The target is a ribonuclease R winged-helix domain-containing protein from Streptomyces, or possibly one domain of it, with the sequence: MRVVPDRVEGMGLQALTSEYRRIMEIVAGADGPVTAKDVALALGRETTPAKIEPVRGRLRKLSDRGWLVRTVSGRYRPR

Its binding site spans helices and adjoining loops, and is engaged by an antibody Fv with the starting sequence: VH: QVELVQSGAEVKKPGESLKISCKGSGYDFTLYYMGWVRQAPGKGLEWMGIILPGIGSTRYSPSFQGQVTISADKSISTAYLQWSSLKASDTAMYYCATSKSLLSGLEYWGQGTLVTVSS VL: DIALTQPASVSGSPGQSITISCTGTSSDIDYLNFVSWYQQHPGKAPKLMIYDVSKRPSGVSNRFSGSKSGNTASLTISGLQAEDEADYYCSSFDILLGRGVFGGGTKLTVL

This is the structural model for those sequences.
Amino acid sequence: MRVVPDRVEGMGLQALTSEYRRIMEIVAGADGPVTAKDVALALGRETTPAKIEPVRGRLRKLSDRGWLVRTVSGRYRPR
Amino acid sequence: QVELVQSGAEVKKPGESLKISCKGSGYDFTLYYMGWVRQAPGKGLEWMGIILPGIGSTRYSPSFQGQVTISADKSISTAYLQWSSLKASDTAMYYCATSKSLLSGLEYWGQGTLVTVSS
Amino acid sequence: DIALTQPASVSGSPGQSITISCTGTSSDIDYLNFVSWYQQHPGKAPKLMIYDVSKRPSGVSNRFSGSKSGNTASLTISGLQAEDEADYYCSSFDILLGRGVFGGGTKLTVL
Repeated sequence: MRVVPDRVEGMGLQALTSEYRRIMEIVAGADGPVTAKDVALALGRETTPAKIEPVRGRLRKLSDRGWLVRTVSGRYRPR
Repeated sequence: QVELVQSGAEVKKPGESLKISCKGSGYDFTLYYMGWVRQAPGKGLEWMGIILPGIGSTRYSPSFQGQVTISADKSISTAYLQWSSLKASDTAMYYCATSKSLLSGLEYWGQGTLVTVSS
Repeated sequence: DIALTQPASVSGSPGQSITISCTGTSSDIDYLNFVSWYQQHPGKAPKLMIYDVSKRPSGVSNRFSGSKSGNTASLTISGLQAEDEADYYCSSFDILLGRGVFGGGTKLTVL
């Protein structure tokens, strides 16, 4: 069973685990599209490339499954 | 223990500038949202806006967009609410409040800063 | 376009239960899934009483409970006491709009 479901009509944030909800909140509360580094900083993570990659993986999963939009420049924003 | 201490009461005239502050302690200032809430005399609470100091990102209520500036200085764990030109209608109590999650409500509140704007 | 509507006042006698309603103007399902409630005594900062519709922060009496049905959230205070006399606000944060909102507030009088 997928931890991040494909988003369908009527599906809200309660369908996500707390970690993914926190990421959605950070992206939605930002002033414009954000990078994986921005999200890592907001989560209190180190910003080395190795520490950013798990955050980037979660952002990609959210965008692939309809929760976020990934821009052509590789930033993330709410749909 | 989370504590928010706000700057003292202000008495100003219309047209003057003002910057009030809210200093947080007892938590990682960069990981918590800081929000500002207005309460005009005898009136209800109004959500003004938020900042996430770790990335400097701000969001404002439409009623306050362009009317105030929310900012933070991470090095001293302090958030600010700023007007470039005060109006009499800015007379109110201003609260800062912080929470790790916007969806879980505002957990900790400052004591409030009373701003009075009159001729 | 998000608004939360509360009654202007409610009253009850010591020992009774009372309920304060908070009705949204939008059917956005995230809107009412994260309602919080605040108590404010005169001259004091608001205090968080309920979050996530029905959860109580540490130190808040279990006489305070929250629920939701349809587009209406409710705060219920059982075993009403004189100290419960205060203003009560519901609030929510709209993820899509990236902003919060407060209801207009309800004055609770304990008779």

Numbering is sequential along each chain. All structures are modelled, and every change in binding is a prediction rather than a measurement. Initially, the heavy chain covers target R22, E25, A28 to D31, and the surface from D38 to G44, while the light chain lies mainly over target G10 to Q14. Each step modifies the reference, the best design so far, and is carried forward only if it improves on it.

The binder is first altered by heavy-chain I55Y and light-chain N33T, and its predicted grip is thereby loosened. The tyrosine keeps the isoleucine's contacts with target D38 and L41, adds V34 and A42, and hydrogen-bonds to D38. However, the threonine lacks the asparagine's hydrogen bond to target Q14, and heavy-chain L102 lets go of target E25. These losses may outweigh the added packing.

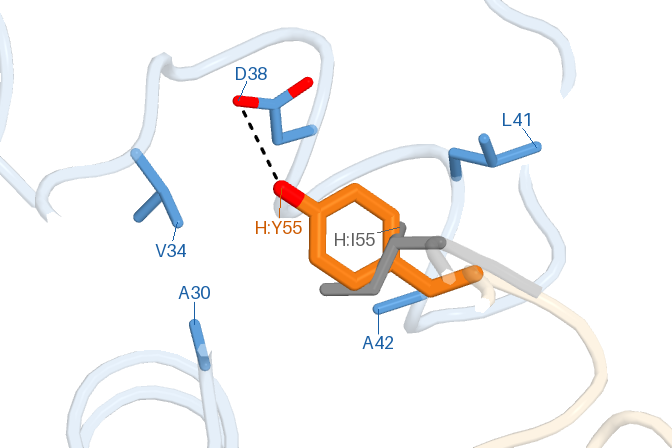
Heavy-chain I55Y is shown near target D38 and L41, with the old side chain gray, the new one orange and target residues blue. Only one of the repeated predictions is pictured each time, with dashes for its possible hydrogen bonds; the description keeps to bonds found in a majority of the models.

After heavy-chain L31N and L102R, the binder is expected to hold the target far more loosely than the reference does. The leucines made backbone hydrogen bonds to target R22 and E25, respectively, and lay against G44 and E25. The variant cannot be placed reliably, so its contacts offer no explanation.

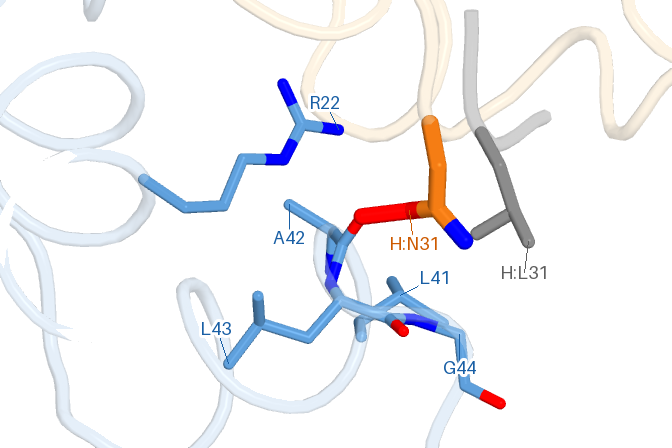
Heavy-chain L31N is shown beside target R22, A42 and G44.

For heavy-chain L31I with Y33F, the prediction is better binding, and this design becomes the reference. The isoleucine keeps the backbone bond to target R22 but rests on A42 instead of G44, plausibly a better nonpolar partner. The phenylalanine meets target E25 as the tyrosine did, suggesting that the hydroxyl is dispensable. Heavy-chain L52 also gains contact with target I26.

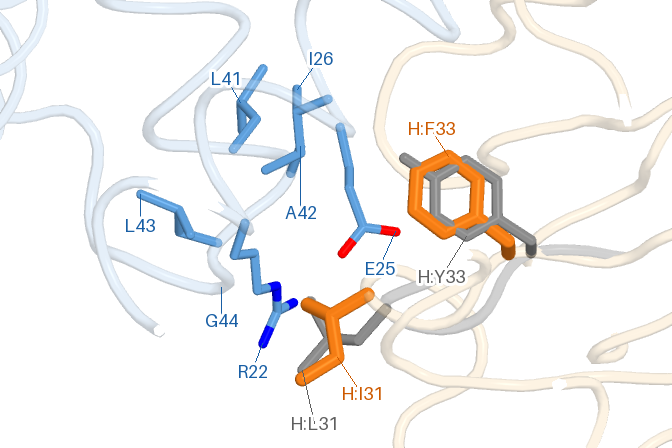
Heavy-chain L31I and Y33F appear with target R22, E25, I26 and A42.

After heavy-chain I50T and R59Y, the computed affinity is lower. Position 50 gives up only a marginal contact with target G29. The arginine, by contrast, hydrogen-bonded to the backbone of target A28 and lay along G29 and A30, whereas the tyrosine merely grazes G29. Heavy-chain S57 also loses its bond to the target D31 backbone, so weaker anchoring of this loop is a likely cause.

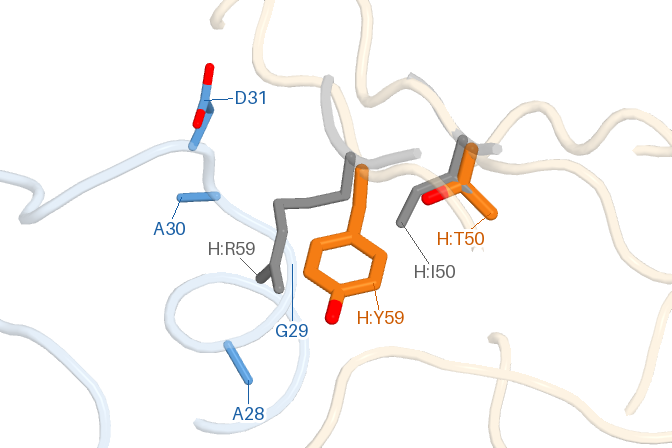
Heavy-chain R59Y and I50T are drawn with target A28 to D31.

The variant with heavy-chain G54A and light-chain Y31L has an estimated affinity above that of the reference, which it replaces. The added methyl group turns a glancing contact with target L41 into hydrophobic packing. Light-chain position 31 has no stable contact before or after, which points to the alanine without isolating its effect.

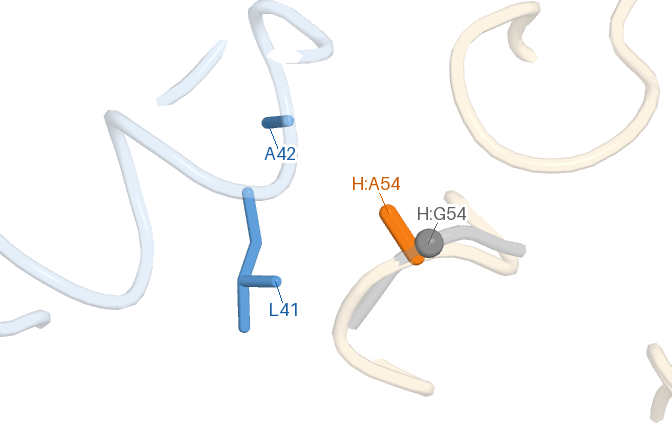
Heavy-chain G54A is shown beside target L41 and A42.

Introducing heavy-chain I31N and S99G loosens the modelled grip. The asparagine still touches target A42, and position 99 stays out of lasting contact. A polar amide may suit the methyl group of target A42 less well than isoleucine does, but the contacts themselves do not explain the decline.

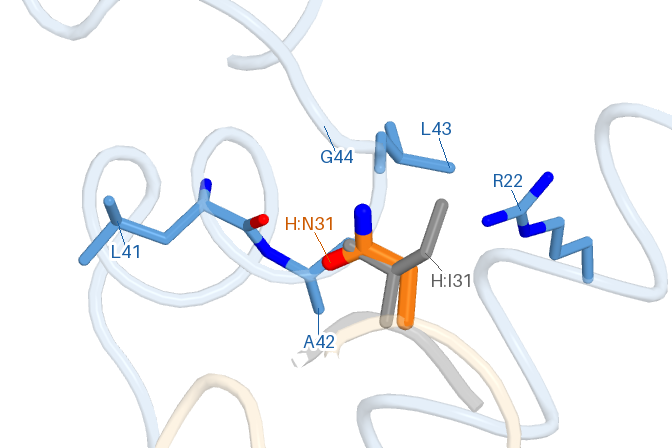
Heavy-chain I31N appears with target R22 and A42.

With heavy-chain F33L and R59T, the predicted hold is much weaker than that of the reference. The phenylalanine lay against target E25, and the arginine bonded to the backbone of target A28 and A30. Both replacements are smaller and might not reach these partners, but no trustworthy model of the complex is available to show this.

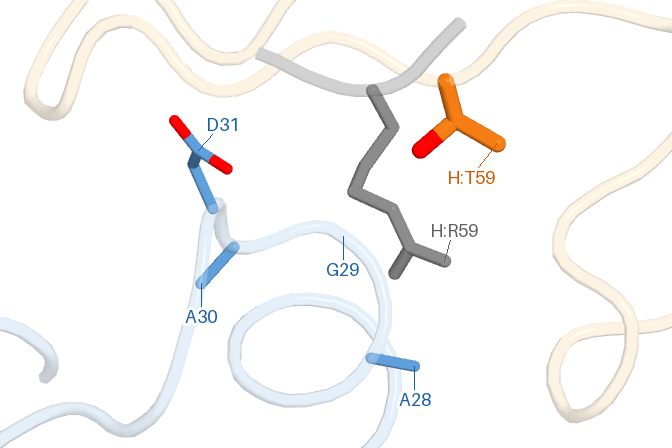
Heavy-chain R59T is drawn with target A28 to D31.

The forecast for heavy-chain S57E with T58R is far worse binding. The glutamate keeps the serine's contact with target A30 and its bond to the D31 backbone, while position 58 remains peripheral. Such similar contacts leave the loss unexplained, although repulsion between the new carboxylate and target D31 is one possibility.

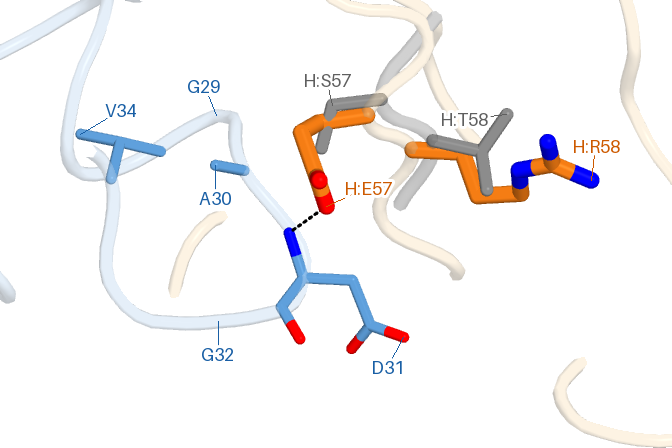
Heavy-chain S57E and T58R are shown near target G29, A30 and D31.

After heavy-chain K100L and light-chain G98R, the predicted affinity is higher, and both substitutions enter the reference. The leucine lies against target R22 as the lysine did. Where the glycine only brushed target A28, the arginine hydrogen-bonds to the backbone of A28 and A30 and reaches P78. Its guanidinium group suits the carbonyls exposed at a helix end, which may more than repay the lost bond between heavy-chain R59 and target A28.

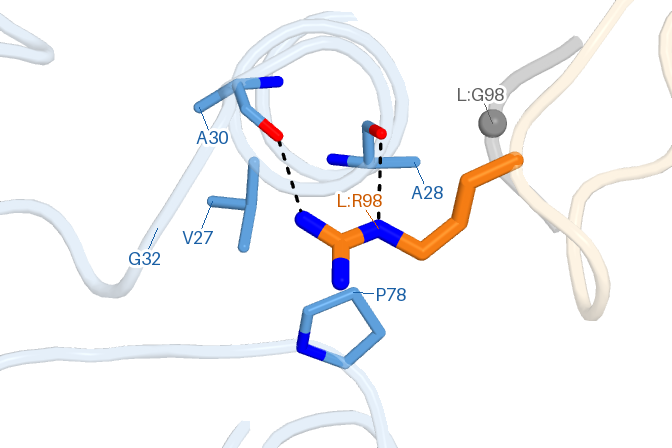
Light-chain G98R appears with target A28, A30 and P78.

The affinity of the variant with heavy-chain S101K and light-chain F34E is estimated to be far below that of the reference. Despite its complementary charge, the lysine scarcely meets target E25, to which the serine hydrogen-bonded. The glutamate retains target L13 and bonds to its backbone, but gives up the ring's contacts with Q14 and R21. Either loss could be responsible.

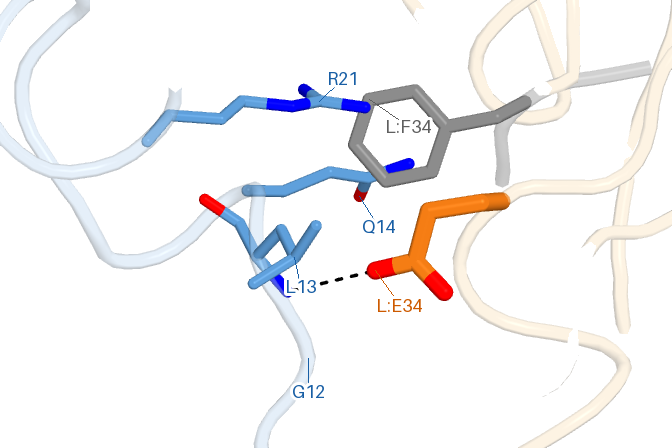
Light-chain F34E is drawn with target L13, Q14 and R21.

The binder is next altered by heavy-chain F33H and light-chain F34M, which greatly loosen its computed grip. The histidine trades faint contacts around target E25 for a faint one with R22. The methionine keeps target R21 but loses L13 and Q14, hinting that a flexible nonpolar chain cannot replace the broad aromatic face.

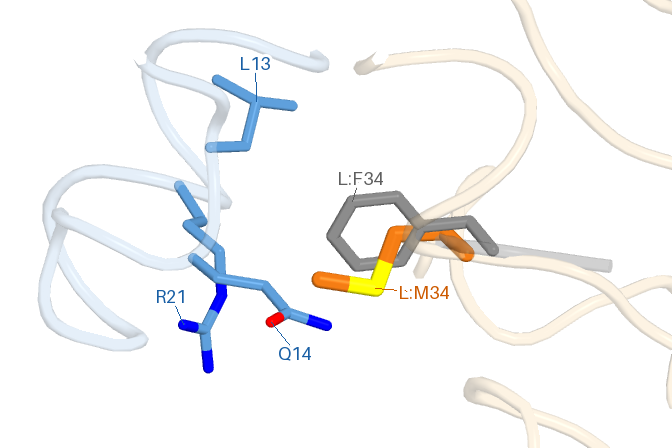
Light-chain F34M is shown beside target L13, Q14 and R21.

After heavy-chain L52Y and light-chain R98F, the binder is predicted to hold on more loosely than the reference. The leucine sat against target I26 and A42, whereas the bulkier tyrosine finds no stable partner. The phenylalanine covers target A28 and G29 but cannot donate the arginine's hydrogen bonds. Both shape and polar bonding therefore appear to suffer.

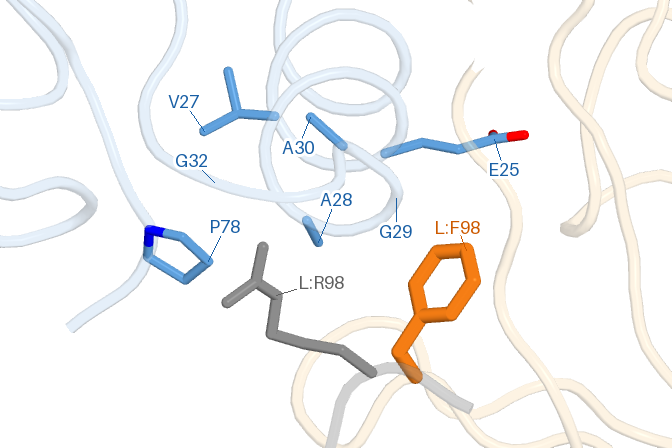
Light-chain R98F appears with target A28, G29, A30 and P78.

For heavy-chain A54G with light-chain R98G, the likely result is worse binding. Position 54 changes little, since the alanine only skims target L41 and A42 in the current reference. Removing the arginine erases its bonds to the target A28 and A30 backbone and its contact with P78. Heavy-chain R59 regains its bond to target A28, apparently without compensating.

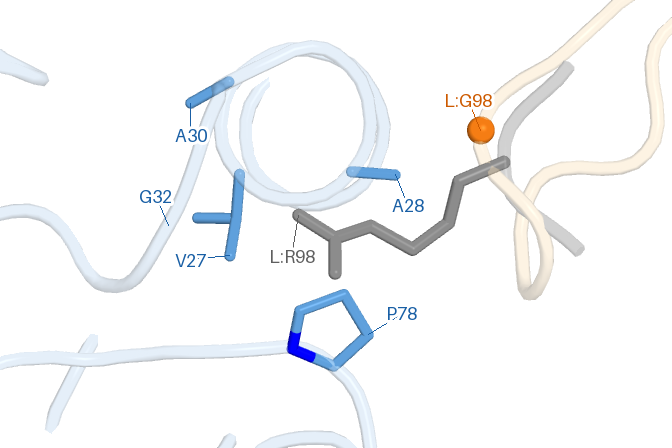
Light-chain R98G is drawn with target A28, A30 and P78.

After heavy-chain S57N and light-chain D30F, the modelled affinity is much lower. The asparagine touches target D31 but makes neither of the serine's bonds to its backbone and side chain. The aspartate lay on target G12 and L13 and bonded to the L13 backbone, while the phenylalanine makes no lasting contact. Polar anchors thus disappear from both chains, which probably explains the drop.

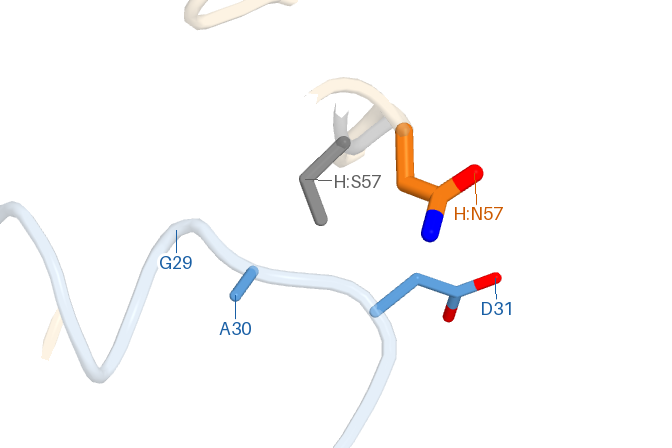
Heavy-chain S57N is shown near target G29, A30 and D31.

The variant carrying heavy-chain R59T and light-chain D30Y is estimated to bind far more weakly than the reference. The threonine exchanges packing along target G29 and A30 for a bond to the G29 backbone, and the tyrosine bonds to the backbone of target G10 instead of L13. Heavy-chain L52 and I55 also lose target A42 and L41, respectively, suggesting that the new bonds come with a poorer overall fit.

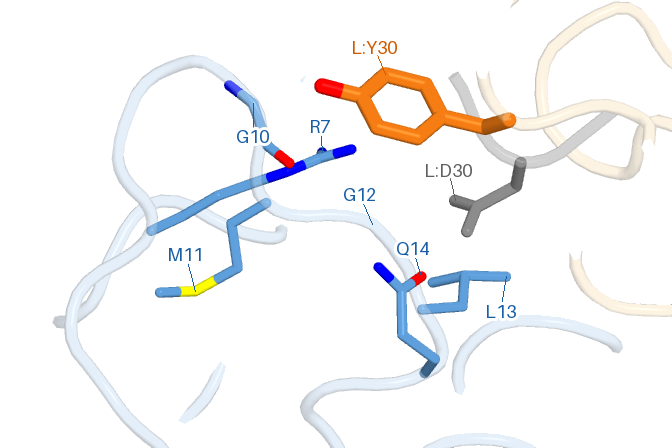
Light-chain D30Y appears with target G10, G12 and L13.

Introducing heavy-chain I55H and light-chain I29P sharply loosens the predicted grip. The histidine leaves the isoleucine's site on target D38 and L41 for A30, while the proline keeps target G10 and adds G12. Lost packing on the helix is a plausible cause, though proline may also constrain its own loop unfavorably.

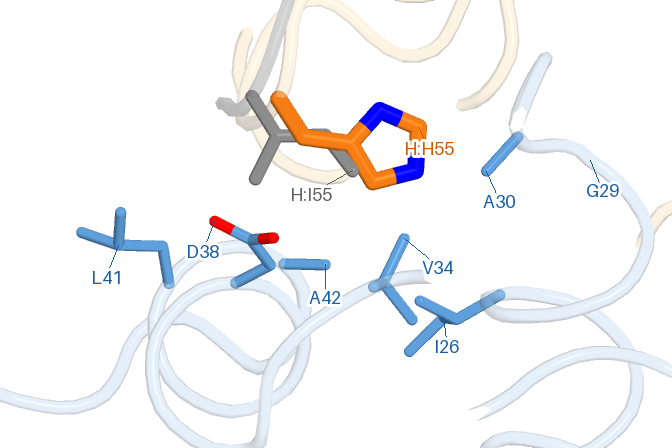
Heavy-chain I55H is drawn with target A30, D38 and L41.

After light-chain I95L and L97S, the binder is expected to hold on more tightly than the reference, and both substitutions are kept. Position 95 retains target L13 but releases A28, and position 97 has no persistent contact in either form. The benefit may be indirect, as heavy-chain L102 now meets target A28, and light-chain R98 and heavy-chain R59 gain bonds to the backbone of target V27 and A30, respectively.

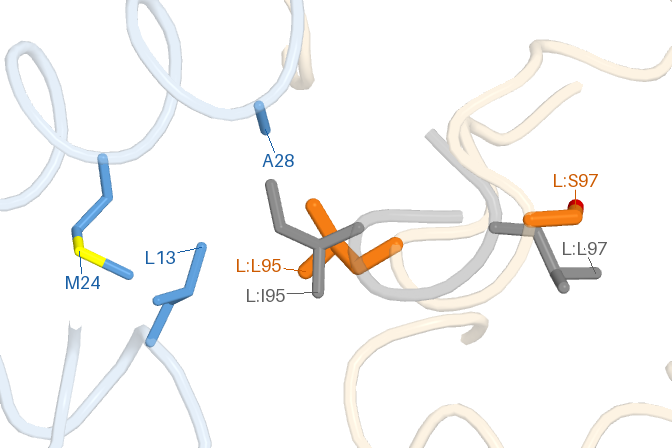
Light-chain I95L and L97S are shown with target L13, M24 and A28.

For heavy-chain I31L with light-chain R98G, the prediction is far worse binding. The leucine keeps the backbone bond to target R22 but shifts from A42 back to G44. The glycine forfeits the arginine's bonds to the target V27, A28 and A30 backbone, along with its contact with P78. This agrees with the earlier steps that remove the arginine, although none changes it alone.

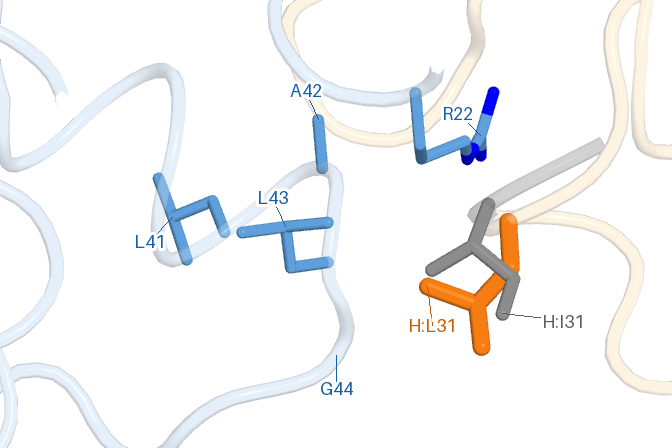
Heavy-chain I31L appears with target R22, A42 and G44.

The best design overall carries heavy-chain L31I, Y33F, G54A and K100L with light-chain Y31L, I95L, L97S and G98R. Its interface is modelled with confidence, and it is predicted to bind far better than the starting design. Its sequence is: VH: QVELVQSGAEVKKPGESLKISCKGSGYDFTIYFMGWVRQAPGKGLEWMGIILPAIGSTRYSPSFQGQVTISADKSISTAYLQWSSLKASDTAMYYCATSLSLLSGLEYWGQGTLVTVSS VL: DIALTQPASVSGSPGQSITISCTGTSSDIDLLNFVSWYQQHPGKAPKLMIYDVSKRPSGVSNRFSGSKSGNTASLTISGLQAEDEADYYCSSFDLLSRRGVFGGGTKLTVL

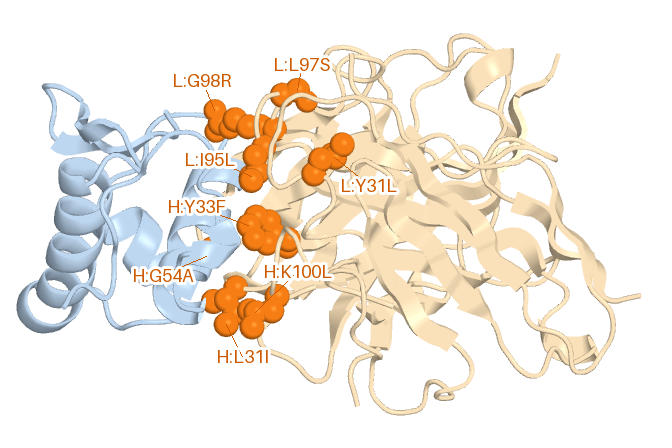
The final complex is shown with the target pale blue, the binder pale orange and side chains that differ from the start as orange spheres.

Because the substitutions come in pairs, the preferences of single positions remain inferences. The predictions favor a binder that hydrogen-bonds to the target's exposed backbone, with arginines at light-chain 98 and heavy-chain 59 around target V27 to A30, and aspartate at light-chain 30 against target L13. They also favor compact polar side chains, namely heavy-chain S57 at target D31, heavy-chain S101 at target E25 and light-chain N33 at target Q14.

Around these anchors, the preferred residues are nonpolar. Heavy-chain I31, L52, A54 and I55 cover target I26, L41 and A42, heavy-chain F33 and L102 lie near target E25, and light-chain F34 and L95 cover target L13. The predictions argue against aromatic or polar replacements in the heavy-chain aliphatic patch, longer side chains in place of the two serines, and loss of the arginines, the aspartate or either phenyl ring, even when the replacement makes new contacts of its own.